# A nanobody against a helical patch of secretion activating protein

A binder at this site had to cover exposed hydrophobic side chains on a helical surface while accommodating acidic and basic neighbors. The target was secretion activating protein from Enterobacteriaceae, and the binder was a nanobody. Nothing here was measured: every structure and outcome was computed.

Target sequence: MNPIIDGIIALEGGYVFNPKDKGGATHWGITEATARAHGYAGDMRDLTRTEAYAILEEDYWIKPGFDVISTLSWPVSFELCDAAVNIGAYHPSAWLQRWLNVFNHEGKRYPDIHVDGNIGPRTLAALEHYLVRRGQEGEAVLVKALNCSQGEYYLNVAEKTTTTNNLFMAGLRIE

Starting nanobody: DVQLVESGGGLVQPGGSLRLSCAASESIFRTRFMAWYRQGPGEQRELVAVIGPLGSTDYADSVKGRFTISRDNAKNMVYLLMSNLRPEDTAVYYCNRRVTYPWGQGTQVTVSS

The predicted pose of the binder on its target:
């Protein structure tokens, strides 16, 4: 059970419908549009917690490849997923690829990988090479590096909007 | 509980070869980084070799080119092939996960004339 996804469900809670909201009804943090895209055909009031979990897990854990990352490093996979539920999977996945390139000692330990935001075999191989060399200490460094990228991202967003506090706090899941 | 059992140690002449084996009672090895460590008399345990679940390896500088770590996931085995052994390689060899985990009894390797 992924604690990030459980946390979304717990925070978002029950059924919500605002007739003026283009997204339709929401239950467990799942919009009607998202539920329908995943093949749910029932009434949104009847969407179960288990069904909502499966939808969120597919979108934020499985589809981005973070489940496969977790076989190499749970802390890295957790950090990526935590960012992705707020800003989508592209940026966190690209940050991982960029940091792996930075940490490869100018290609001497493993080649640079293409920074495309897609977690594939080349990204997994680079992460494994990084971890066999650097172990738990390198794992912690990589998690911190991903956090730095996330902080810079939120800072840039805040500099461009008038709702700075709400957006930054949403990244911390305060709202 | 998963038990780690090291075997294959023994007495060998300098320049000789030996293959150590590490068995687990479960398939824990398939999804884990596994490592060989060694501890010489009066010394701290040191990392010798690491293998990842996808097959990437790394070695301590003192054994690079002479030792080879490998795994057989179907048998839940990790191996250390040691070549060109030197007296300085004399130690108790342990396999373990690359995180905190209970140690096995180890297997003694003695390199002597």
């Amino acid at each position: 059970m992924n604690p990030i996804i459980d946390g979304i469900i717990a925070l978002e809670g029950g059924y919500v419908f605002n007739p003026k909201d283009k997204g339709g009804a929401t239950h467990w943090g799942i919009t009607e549009a998202t539920a329908r895209a995943h093949g749910y055909a029932g009434d949104m009031r009847d969407l179960t917690r288990t069904e909502a979990y499966a939808i969120l897990e597919e979108d934020y854990w499985i589809k981005p490849g973070f489940d496969v990352i977790s076989t190499l490093s749970w802390p890295v996979s957790f950090e990526l997923c935590d960012a992705a539920v707020n800003i989508g999977a592209y940026h966190p996945s690209a940050w991982l690829q960029r940091w792996l390139n930075v940490f490869n000692h100018e290609g001497k330990r493993y080649p640079d990988i293409h920074v495309d935001g897609n977690i594939g075999p080349r990204t997994l191989a680079a992460l494994e090479h990084y971890l066999v060399r650097r172990g738990q200490e390198g794992e912690a460094v990589l998690v911190k590096a991903l956090n730095c990228s996330q902080g810079e991202y939120y800072l840039n967003v805040a500099e461009k909007t008038t709702t700075t506090n709400n957006l930054f706090m949403a990244g911390l899941r305060i709202e | 509980d998963v038990q780690l059992v090291e075997s294959g140690g023994g007495l060998v002449q300098p320049g000789g070869s030996l293959r150590l084996s590490c068995a687990a009672s479960e398939s824990i090895f398939r999804t884990r980084f596994m490592a060989w460590y060694r501890q010489g008399p009066g010394e701290q345990r040191e990392l010798v070799a690491v293998i990842g679940p996808l097959g990437s390896t790394d070695y301590a500088d003192s054994v690079k080119g002479r030792f080879t770590i490998s795994r057989d996931n179907a048998k839940n085995m990790v191996y250390l092939l040691m070549s060109n052994l030197r007296p300085e390689d004399t130690a108790v060899y342990y396999c373990n996960r690359r995180v905190t985990y209970p140690w096995g009894q180890g297997t003694q390797v003695t390199v002597s004339s």

Numbering runs sequentially along each chain, without an antibody scheme. In the starting model, binder F33 lay against target L72, E128, L131 and V132. The binder's CDR2 loop hydrogen-bonded to target E128, its D58 formed a salt bridge with target R133, and its R98, in CDR3, bonded to the backbone of target V132. All substitutions below were made in the binder, each candidate starting from the best design so far.

## CDR2 and the surface around target E128

Carrying S56A, the predicted complex appeared more stable than the starting one. Serine had hydrogen-bonded to target E128 through both its side chain and its backbone. Alanine kept the backbone bond and the packing against E128, H129 and V132, although binder L54 lost touch with target L124. The hydroxyl was evidently dispensable, perhaps because its bond did not repay the cost of shedding water. S56A was carried forward.

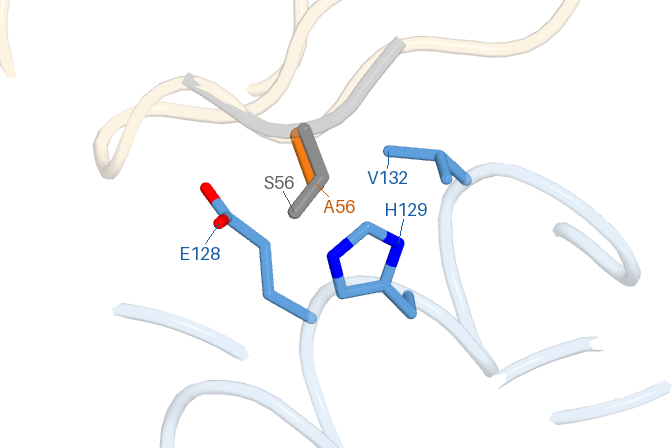
S56A beside target E128, H129 and V132, with the old side chain in gray, the new one in orange and target residues in blue. In every panel, a dashed line is a polar contact in that particular model; the discussion ignores those that don't recur across predictions.

For the G52Y variant, predicted binding deteriorated sharply, and no reliable pose emerged. Glycine had only grazed target E128 and V132. That slight contact probably did not mean spare room: a glycine close to a helix can let a loop approach where a ring would not fit. The substitution was dropped.

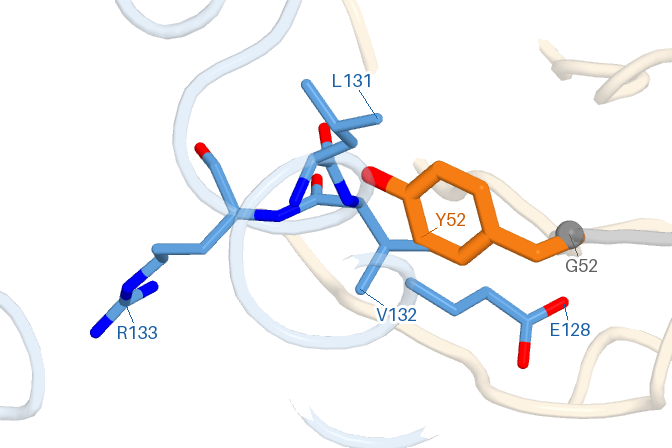
G52Y laid onto the earlier design's pose, with target E128, L131, V132 and R133.

The candidate combining T31S, F33Y and G52S was expected to bind far more weakly than the best design so far, and was discarded. It could not be placed with confidence. T31 had merely brushed target T71, whereas F33 had covered the hydrophobic center. A hydroxyl there or a side chain at 52 could have been responsible, but the effects could not be separated.

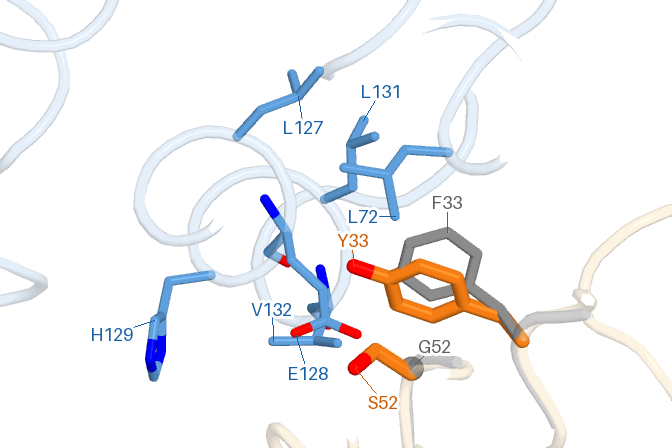
F33Y and G52S superimposed on the earlier pose, near target L72, E128, L131 and V132.

When P53H, L54K and T57L were introduced, the model pointed to much looser binding, without a dependable pose. P53 and L54 had both rested on target L72, while T57 had scarcely reached V132. Losing proline's rigidity and placing a charge near a leucine were both plausible costs. None of these substitutions was kept.

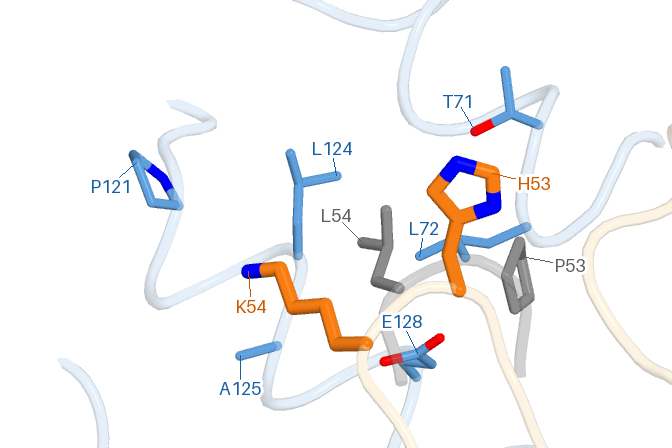
L54K and P53H overlaid on the earlier pose, with target T71, L72, L124 and E128.

Our calculations indicated that L54Y with Y101G favored complex formation. Tyrosine preserved leucine's packing on target L72 and E128 and its backbone bond to E128. It also reached T71 and L124 and hydrogen-bonded to T71, suggesting that a ring with a polar tip suited this partly polar edge. Position 101 had no persistent target contact before or after, so L54Y was the likelier contributor, though it was not tested alone. Both were carried forward.

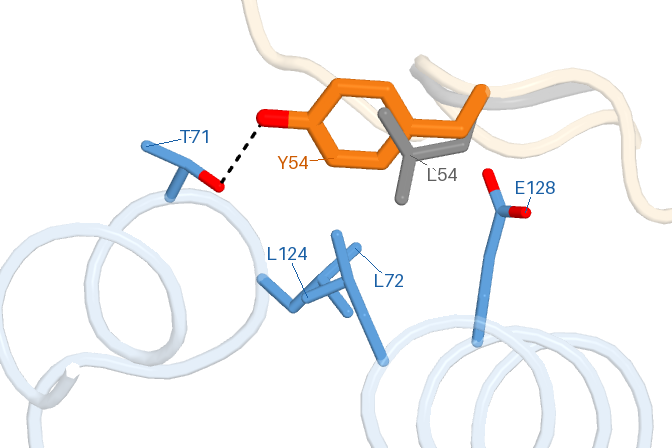
L54Y among target T71, L72, L124 and E128.

## The flanks at target T71 and V132

In the predictions, Y54K with R98K seemed to diminish affinity greatly, leaving no trustworthy pose. Y54 had bonded to target T71, and R98 to the backbone of target L131 and V132. Lysine offers neither tyrosine's flat surface nor arginine's spread of hydrogen-bond donors, so either loss may have mattered. The pair was set aside.

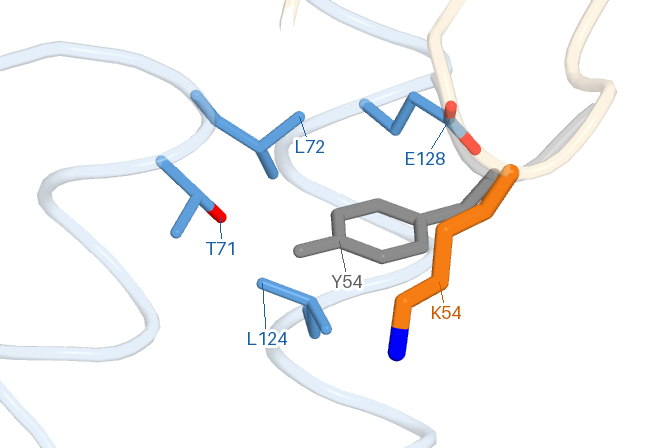
Y54K placed on the earlier pose, beside target T71, L72, L124 and E128.

Carrying F33Y, Y54F and R98Q, the modelled complex appeared far less stable than the best design so far. Y33 gained a bond to the backbone of target L72 but stopped packing on E128. F54 reached target V68 but lost the T71 hydrogen bond and the L124 contact. Q98 only skimmed target L131, V132 and G135, without arginine's backbone bonds. The new contacts apparently did not offset the losses, and the candidate was dropped.

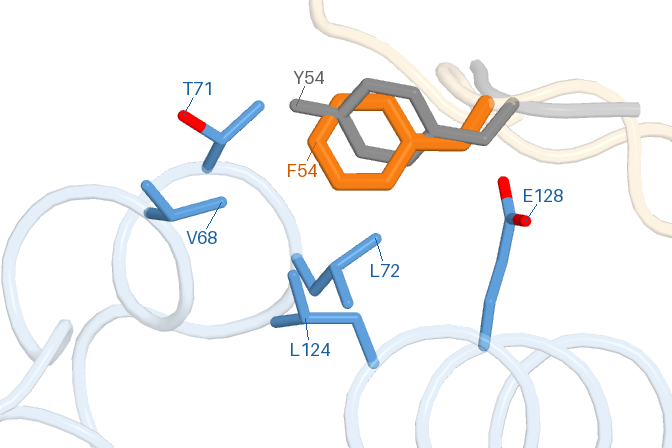
Y54F with target V68, T71, L72, L124 and E128.

For the T31L, R98Y and V99S variant, predicted binding persisted about unchanged. Y98 gave up the bond to target L131, kept one to the V132 backbone, and lay against V132 and G135. L31 now packed on target T71, and S99 on Q136. These added contacts brought no net advantage, so the best design so far stood.

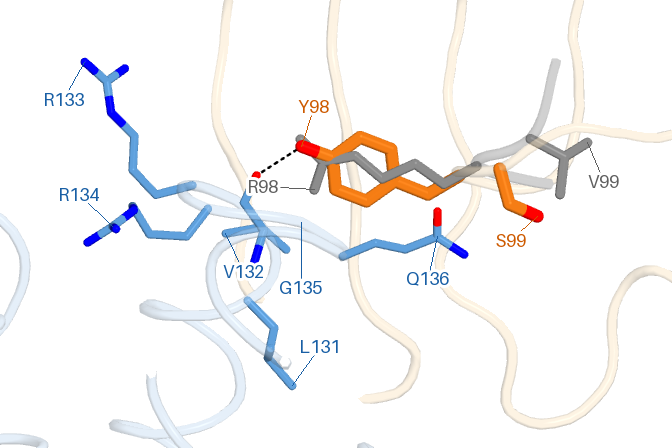
R98Y and V99S beside target L131 through Q136.

The I28D and R98Y variant was likewise expected to bind on par with the best design so far, and was not adopted. Neither residue at 28 held a target contact, and Y98 sat as in the previous candidate. Tyrosine therefore looked a workable alternative to arginine, perhaps because it still reached the target backbone, with packing replacing the lost bond.

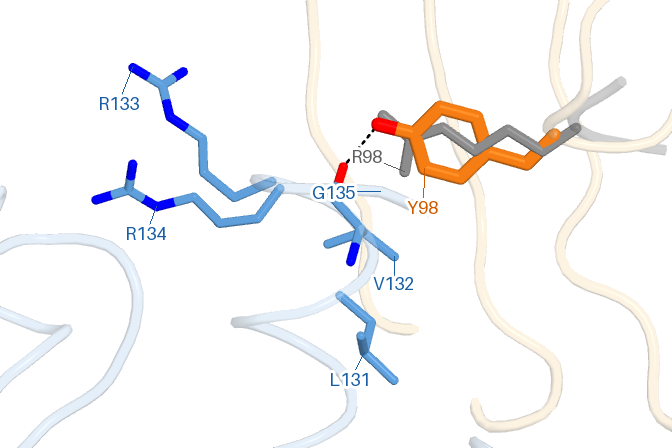
R98Y near target L131, V132 and G135.

## CDR1 and the neighboring CDR2 loop

With T31L, R32S and V99S introduced, the model showed tighter binding. R32 had made no lasting target contact, whereas S32 hydrogen-bonded to the backbone of target T71. Neither L31 nor S99 engaged the target steadily this time. Since both had appeared in a neutral candidate, the short polar serine at 32 was the most plausible source of the gain. All three were carried forward.

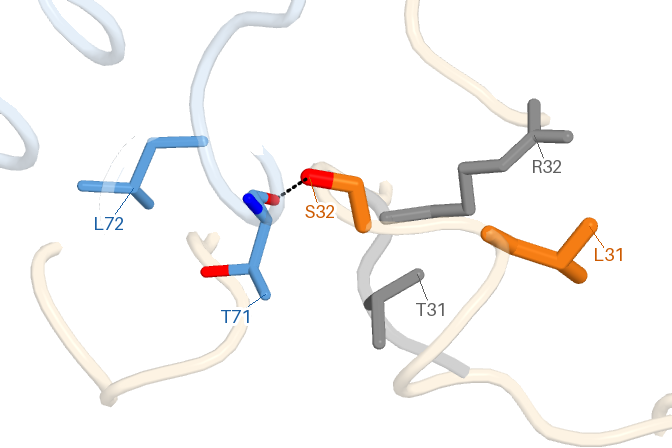
R32S and T31L next to target T71 and L72.

Our calculations indicated that G52A with T57L strongly disfavored complex formation, and the pair was discarded. Both original residues had only lightly touched the target near V132, and the variant had no credible pose. Even a methyl group may have crowded position 52, but T57L had also been in an earlier unfavorable candidate, so the cause remained uncertain.

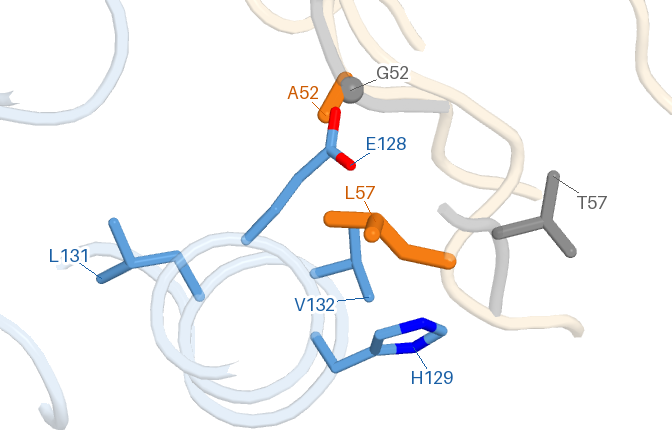
T57L and G52A laid onto the earlier pose, with target E128, H129, L131 and V132.

S32L seemed to diminish predicted affinity and was not kept. Leucine could not make serine's side-chain bond to the target T71 backbone, and it found no stable contact in exchange. This lone substitution supported the inference that a small hydrogen-bond donor suited position 32.

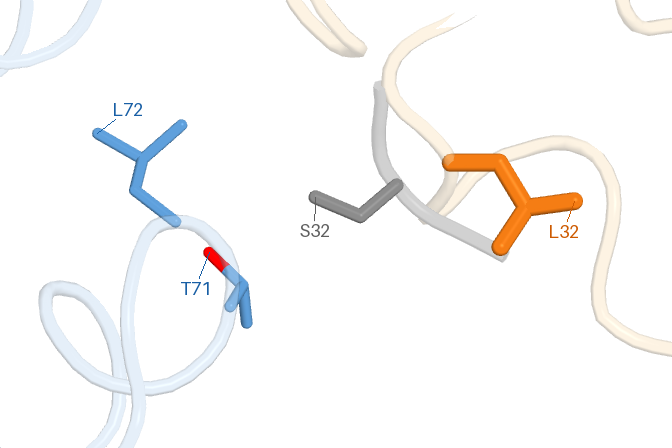
S32L beside target T71 and L72.

Carrying S32R, F33D and Y54F, the computed complex appeared much less stable, with no reliable pose. The substitutions removed the hydroxyls that had bonded to target T71 and replaced the central ring with an acid. Aspartate would probably be costly among target L72, L131 and V132 and near the like-charged E128, though its share was not isolated. The candidate was dropped.

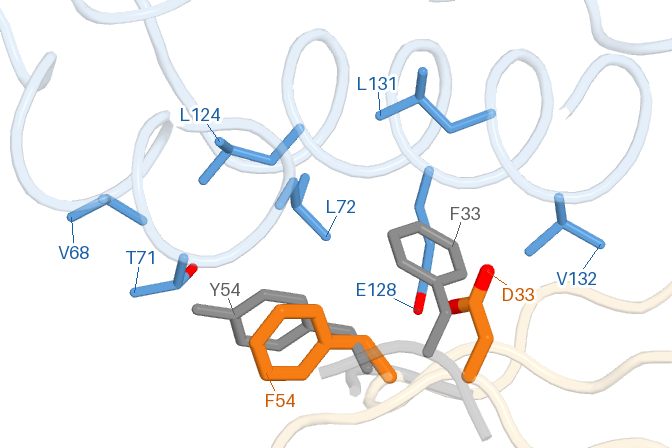
Y54F and F33D with target T71, L72, E128, L131 and V132.

## CDR2 opposite target H129 and R133

For the A56Y and D58E variant, predicted binding deteriorated severely, and its placement was uncertain. A56 had sat against target E128, H129 and V132, where tyrosine may have been too bulky. Glutamate kept the charge of D58, but its extra length could have misaligned the salt bridge to target R133. Neither was retained.

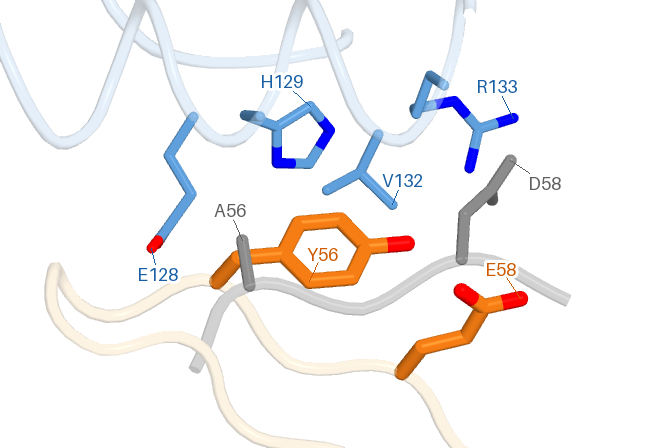
A56Y and D58E near target E128, H129, V132 and R133.

The D58P variant was expected to bind far more weakly than the best design so far, and was also dropped. Aspartate had packed on target V132 and R133 and paired with the latter's charge; proline gave no convincing pose. It removed the acid and also constrained the backbone, so the result could not be assigned to the salt bridge alone.

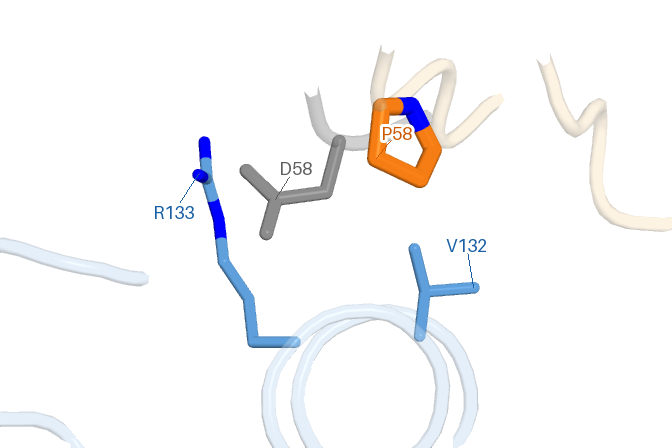
D58P beside target V132 and R133.

## What this target wants from a binder

The best design overall carried T31L, R32S, L54Y, S56A, V99S and Y101G. It was predicted to bind far better than the start, with a confidently modelled interface.

Final nanobody: DVQLVESGGGLVQPGGSLRLSCAASESIFRLSFMAWYRQGPGEQRELVAVIGPYGATDYADSVKGRFTISRDNAKNMVYLLMSNLRPEDTAVYYCNRRSTGPWGQGTQVTVSS

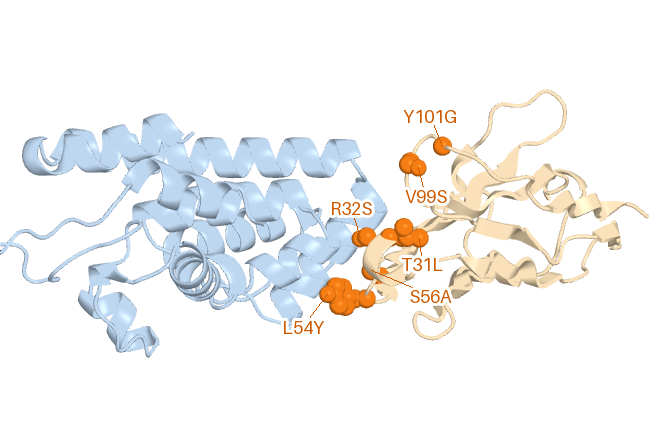
The whole final complex, with the target in pale blue, the binder in pale orange and side chains that differ from the start as orange spheres.

The predictions favored a nonpolar center, with binder F33 over target L72, L131 and V132, supported by V50 and P53. Around it, they favored a compact CDR2, with glycine at 52 and alanine at 56, and with the backbone of residues 54 to 56 bonding to target E128. At the target T71 edge, binder F29 supplied packing, while serine at 32 and tyrosine at 54 supplied hydrogen bonds. On the other flank, the favored arrangement kept aspartate at 58 opposite target R133, and arginine or tyrosine at 98 to reach the V132 backbone.

The predictions argued most directly against bulk at 52, leucine at 32 and proline at 58. More polar replacements at 33, lysine or phenylalanine at 54, tyrosine at 56, leucine at 57, and lysine or glutamine at 98 also appeared only in unfavorable candidates, but always alongside other substitutions, so they warranted caution rather than individual blame.